# Minibinder mutants against a TACK group Rieske domain-containing protein

Target sequence: MAWKKIAEKNAIASGKGREFKIDGKRIAVFNQDGFHALDALCVHQDGSIAPGKLDGDIVECPLHFWHYNIKTGELIDYLKDVKLQKYEVQVKDDGIYVDV

Starting binder, 89 residues: GKIPIEEVKRILRIVKKELLEILRIARRRFKLSKRGAEEAKKAAGYLFGFFVYILGLRIEPEDKKELERFDREVMKEIDKEADEIFKGQ

Predicted complex (target, then binder):
Amino acid sequence: MAWKKIAEKNAIASGKGREFKIDGKRIAVFNQDGFHALDALCVHQDGSIAPGKLDGDIVECPLHFWHYNIKTGELIDYLKDVKLQKYEVQVKDDGIYVDV
Amino acid sequence: GKIPIEEVKRILRIVKKELLEILRIARRRFKLSKRGAEEAKKAAGYLFGFFVYILGLRIEPEDKKELERFDREVMKEIDKEADEIFKGQ
Repeated sequence: MAWKKIAEKNAIASGKGREFKIDGKRIAVFNQDGFHALDALCVHQDGSIAPGKLDGDIVECPLHFWHYNIKTGELIDYLKDVKLQKYEVQVKDDGIYVDV
Repeated sequence: GKIPIEEVKRILRIVKKELLEILRIARRRFKLSKRGAEEAKKAAGYLFGFFVYILGLRIEPEDKKELERFDREVMKEIDKEADEIFKGQ
């Protein structure tokens, strides 16, 4: 695991998420009450949650409308014990870093 | 074991057909608002996604990209056909 700079501080608008490819991994980073990073792919592995609609801590995947908590990666809906990998995020003077 | 990708596709098309029929029944049986129709459409998409997830656990790794493409294609079909079911509501 290693910290990687993904973007400048202002690269992700408030209330939005963006997908980044870091060391072959697709990672969604959300700017909603701080920065939160998850695997970008829904558990189906065929759609990105990064452009999904945010409502508080909840992002809705635009393909199948499954819901995830952006702080924990947990699937909110009916299936239990389904979650996306969470990554630590650090904002430094020169940008946003993710520990991948 | 593993399920051949063509069998998975066949099952998913049956699932799509049945989900759309359920939407047609819901339209006939209930007076859905615009929001209610949108939620019904999303529920169909959610349930289709459930079957994609479960069946996707049983395919060969090399078939994963084909399933991804098929899933997106059928979800577009579901979205379009559900809109036709609720047209004018």

The site on the target consisted mostly of loops, around V43 to G47, L63 and H64, and D77 to L79, with E60, F65 and W66 contributed by strands. Helix 2 of the starting binder lay against the target's H44, F65, W66, Y78 and L79, while helix 3 met its Q45, D46, L63 and H64.

All structures and binding outcomes here were predicted by a model, not measured. Each mutant was made from, and compared with, the best design up to that point, called the template.

## Y46S

Y46S, in helix 2, scored far above the starting design and became the template. The tyrosine had rested against target W66, D77 and Y78. Serine kept the backbone hydrogen bond to W66 and added a hydrogen bond to Y78. Binder F50 also reached Y78, and binder R72 formed a salt bridge with target D46, although binder E68 now sat near that same acid. The smaller residue probably let the binder settle closer.

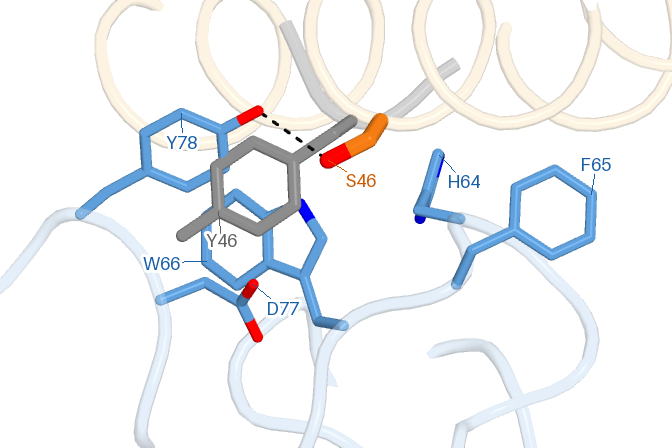
Y46S, with the old side chain in gray, the new one in orange, and target H64, F65, W66, D77 and Y78 in blue. Dashes in these pictures mark polar contacts in a single prediction; the discussion ignores those that don't recur across predictions.

## D71E

Lengthening an acid in helix 3, D71E scored far below the template. The aspartate had hydrogen-bonded to target H64 despite lying near the negative charge of target D46. With glutamate, the binder could not be placed reliably, which suggested little room for an extra methylene.

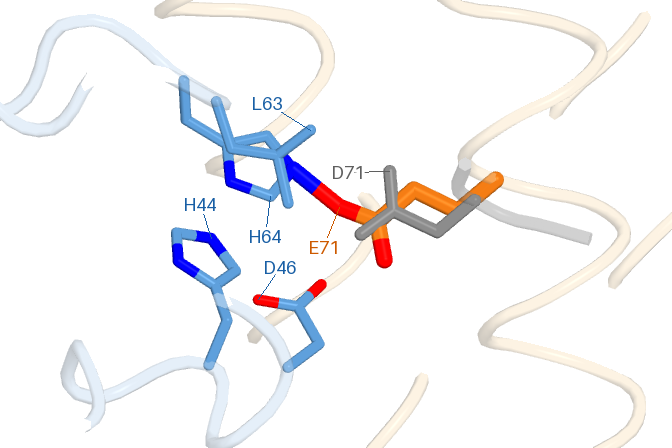
D71E with target H44, D46, L63 and H64.

## F50N

The helix 2 mutant F50N scored far below the template. Phenylalanine had leaned on target Y78. Asparagine touched both W66 and Y78, and binder S46 gained a hydrogen bond to W66, so the contacts alone did not explain the drop. Burying a polar amide against aromatic rings may have been costly.

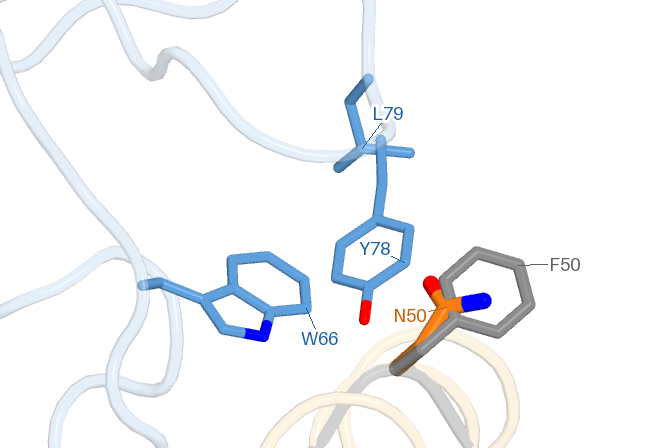
F50N beside target W66, Y78 and L79.

## E68Q

E68Q, in helix 3, scored level with the template and was not kept. Glutamine stayed against target D46 without the glutamate's negative charge. Removing that repulsion was apparently not enough by itself.

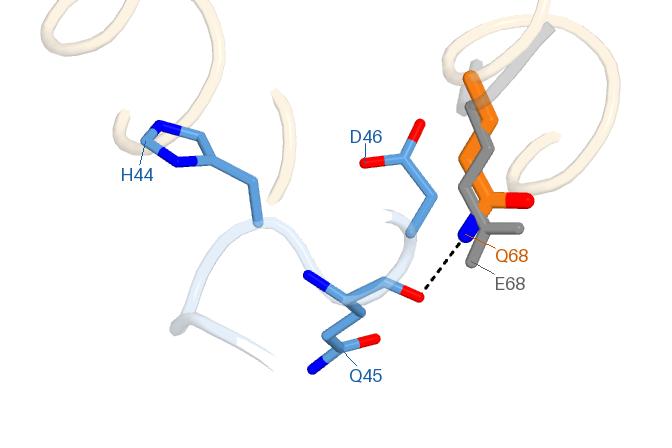
E68Q near target H44, Q45 and D46.

## F50L

With F50L, the binder scored above the template, and the mutation was carried forward. Leucine contacted target W66 as well as Y78, and binder S46 gained a hydrogen bond to W66. Asparagine had produced the same contacts, so the advantage probably lay in covering these rings with a nonpolar side chain more compact than phenylalanine.

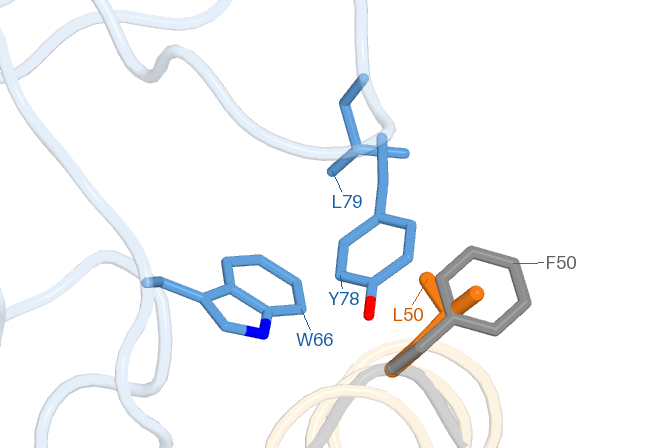
F50L with target W66, Y78 and L79.

## E68N

E68N scored above the template and joined Y46S/F50L in the new one. Asparagine remained against target D46, shed the like charge and hydrogen-bonded to the backbone of target Q45. Binder R72 also came to rest on D46. Since glutamine had made no difference, the shorter reach seemed to be what positioned the amide for the backbone bond.

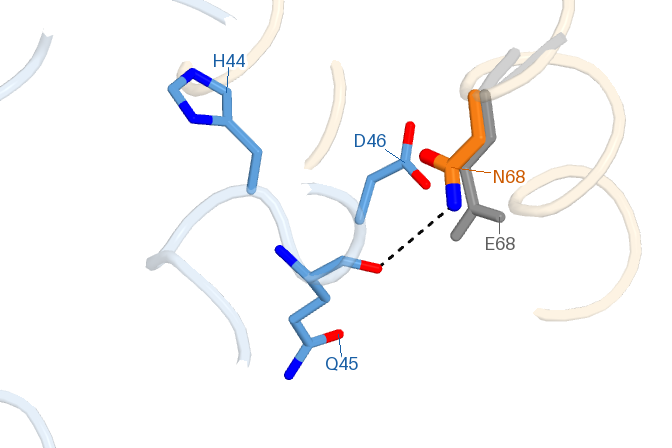
E68N beside target H44, Q45 and D46.

## Y53H

A smaller ring in helix 2, Y53H, scored below the template. Tyrosine had spanned target V43, W66 and L79, whereas histidine no longer reached V43. The more polar imidazole likely covered this hydrophobic patch less well.

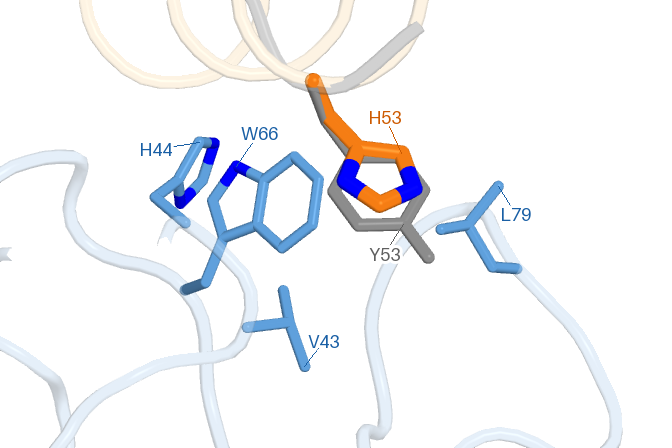
Y53H among target V43, H44, W66 and L79.

## R72A

Trimming a helix 3 arginine with R72A gave a score below the template's. The arginine had lain against target D46 and formed a salt bridge with it, while alanine made no lasting contact. The loss of a countercharge for D46 was the likely cost.

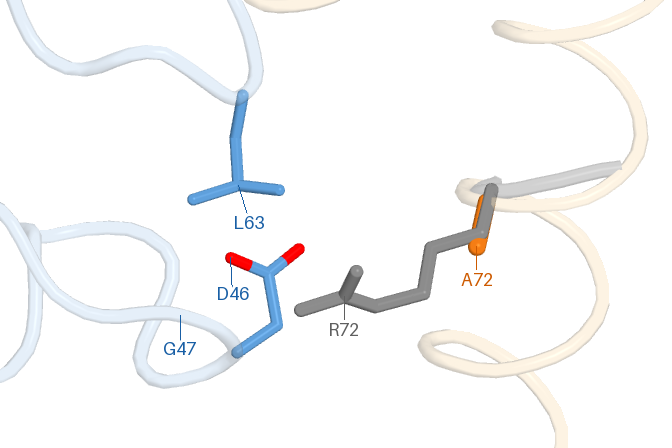
R72A with target D46, G47 and L63.

## N68S

N68S scored below the template. Serine hydrogen-bonded to target D46 in place of the Q45 backbone. Binder K64 also lost its bond to the backbone of target H44, and binder R72 no longer nestled against D46. Serine may have been too short to hold this loop as asparagine had.

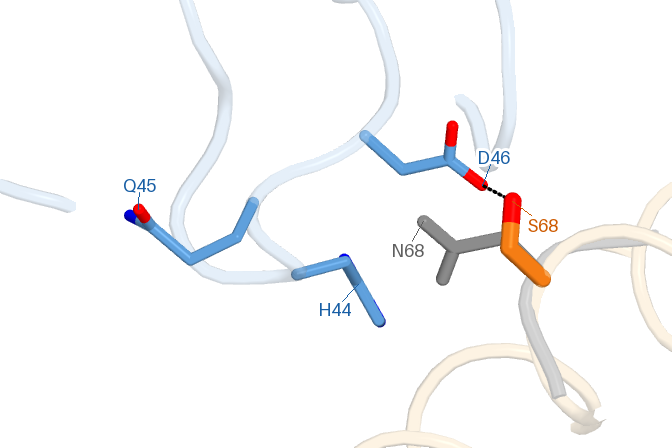
N68S near target H44, Q45 and D46.

## G45Y

The helix 2 mutation G45Y scored below the template. Glycine had only grazed target H64 and F65, and tyrosine lay against F65. That added contact did not account for the result, though a bulky ring may have been hard to accommodate so near the target.

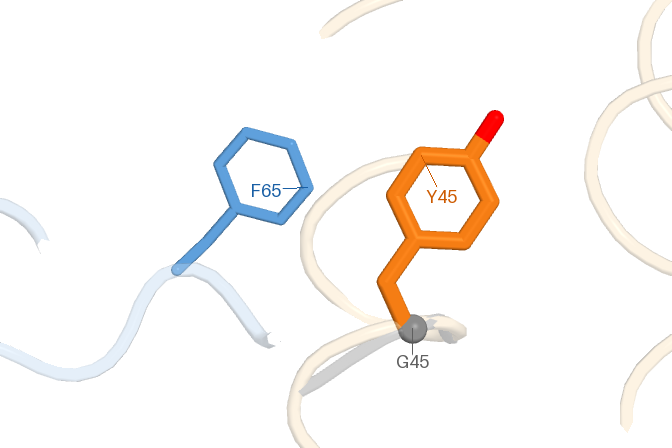
G45Y beside target F65.

## R35K

R35K left the score essentially unchanged, and the template kept its arginine. Neither side chain at this helix 2 position engaged the target consistently, and the swap preserved the positive charge.

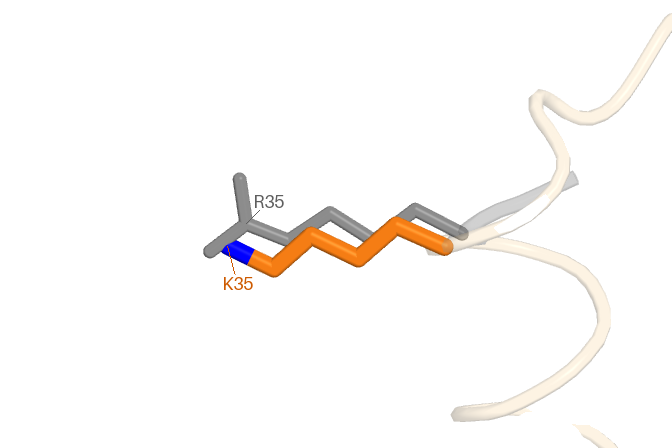
R35K, with no target residue near enough to be drawn.

## D71N

Exchanging acid for amide, D71N scored below the template. Asparagine kept the hydrogen bond to target H64 and replaced the repulsion with target D46 by a hydrogen bond. Binder Y53 gained contact with target H44, while binder R72 lost its packing against D46. These mostly favorable-looking changes offered no clear reason for the decline.

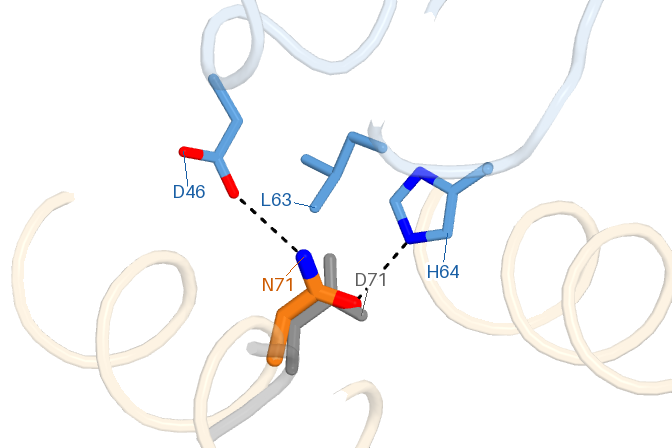
D71N with target D46, L63 and H64.

## D71H

D71H scored far below the template. Histidine pressed against target H44 and H64 but lacked the aspartate's hydrogen bond to H64. Binder M75 also lost H64, while binder L50 and R72 picked up target L79 and L63, respectively. The ring probably disturbed a spot suited to a short hydrogen-bond acceptor.

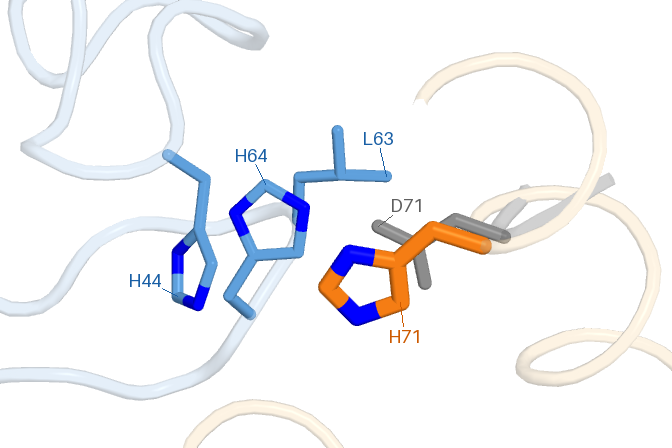
D71H beside target H44, L63 and H64.

## N68Y

The score for N68Y fell below the template's. Tyrosine lay across target Q45 and D46 and bonded to the backbone of H44 instead of Q45. Binder R72 traded its packing on D46 for a bond to that residue's backbone, and binder M75 reached target L63. The rearranged contacts apparently suited the loop less well than those around the compact asparagine.

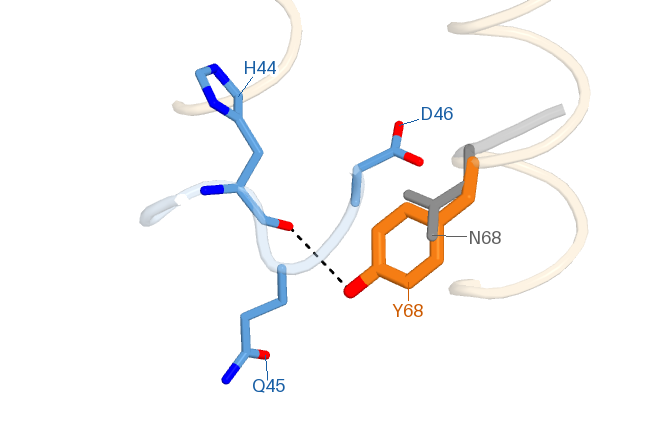
N68Y with target H44, Q45 and D46.

## K64T

In helix 3, K64T scored below the template. Lysine had hydrogen-bonded to the backbone of target H44, but threonine merely brushed target Q45. The bonds from binder L47 to target Y78 and from binder N68 to Q45 also disappeared. Binder D71 moved away from target D46, and binder R72 bonded to the D46 backbone. Shortening the side chain seemed to shift the wider interface.

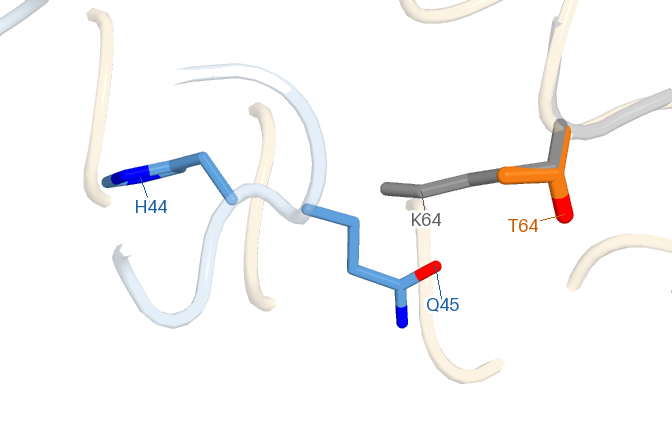
K64T near target H44 and Q45.

## K64R

K64R scored on a par with the template and was not adopted. Arginine rested on target Q45 in place of bonding to the H44 backbone. Taken with K64T, this suggested that a long, positive side chain mattered more than that particular bond.

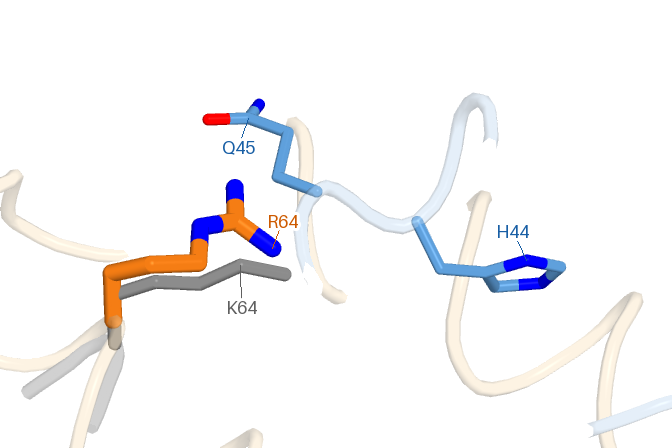
K64R with target H44 and Q45.

## D71P

D71P put the score far below the template's, and no dependable binding arrangement emerged. Proline could not supply the aspartate's hydrogen bond to target H64 and, lacking a backbone NH, may also have distorted helix 3.

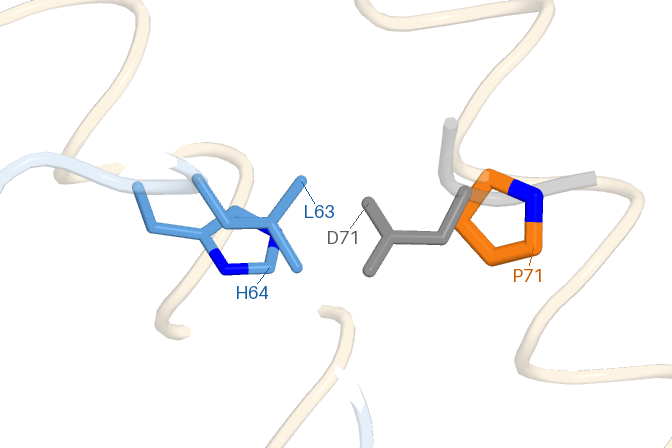
The D71P mutant laid onto the template's pose, with target L63 and H64.

## S46L

The S46L mutant scored far below the template. Leucine kept the backbone bond to target W66 and touched W66 and Y78, but the serine's other hydrogen bonds to them were gone. Binder L47 lost its backbone bond to Y78, though binder L50 gained target L79. As with the original tyrosine, bulk here probably kept helix 2 from seating closely.

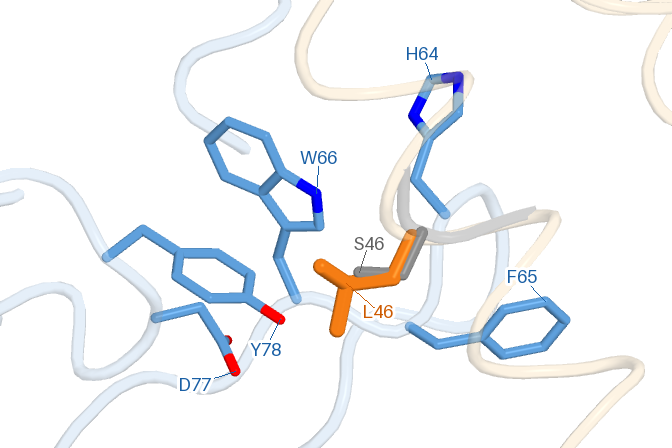
S46L among target H64, F65, W66, D77 and Y78.

## G49V

Adding a side chain in helix 2 with G49V brought a score far below the template's. Glycine had made a backbone hydrogen bond to target H44, whereas the mutant's position on the target was uncertain. A branched side chain likely blocked the close approach that this bond required.

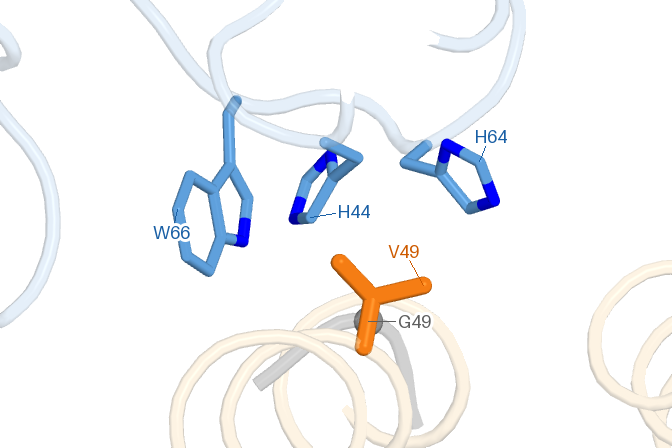
G49V beside target H44, H64 and W66.

## Y46S/F50L/E68N

The best design overall carried Y46S/F50L/E68N. It scored far above the starting binder, and its interface was predicted with confidence.

Final sequence: GKIPIEEVKRILRIVKKELLEILRIARRRFKLSKRGAEEAKKAAGSLFGLFVYILGLRIEPEDKKELNRFDREVMKEIDKEADEIFKGQ

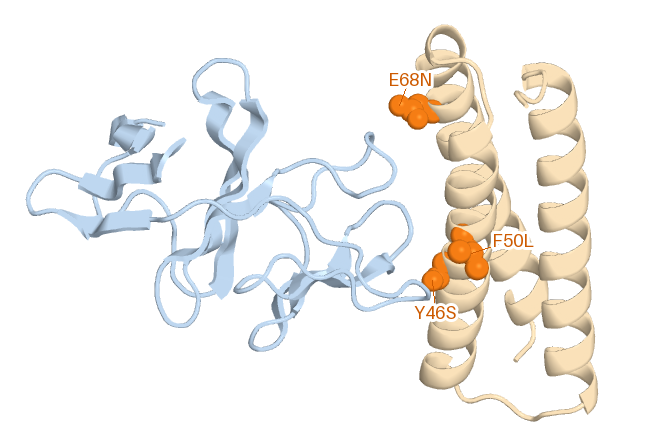
The whole final complex, with the target in pale blue, the binder in pale orange and the Y46S/F50L/E68N side chains as orange spheres.

## What the predictions favored

On binder helix 2, the predictions favored small residues at the points of close approach: serine at 46, hydrogen-bonding to target W66 and Y78, and glycine at 45 and 49. Beside these they preferred hydrophobic cover, with leucine at 50 on target W66 and Y78, and tyrosine at 53 across target V43, W66 and L79.

On helix 3, they favored polar side chains of particular lengths: lysine or arginine at 64 to reach target H44 or Q45, asparagine at 68 for the target Q45 backbone, aspartate at 71 for target H64, and arginine at 72 for target D46. The interface also included binder K42 on target E60 and F65, binder L47 on target Y78, binder V52 on target H44 and binder M75 on target H64, but these positions were never varied.

The changes to avoid, by these predictions, were chiefly bulk at binder positions 46 and 49, a polar amide at 50, and replacement of D71, where every substitute tried scored lower despite the aspartate's nearness to target D46. Neither an added contact nor the removal of a like charge reliably improved predicted binding.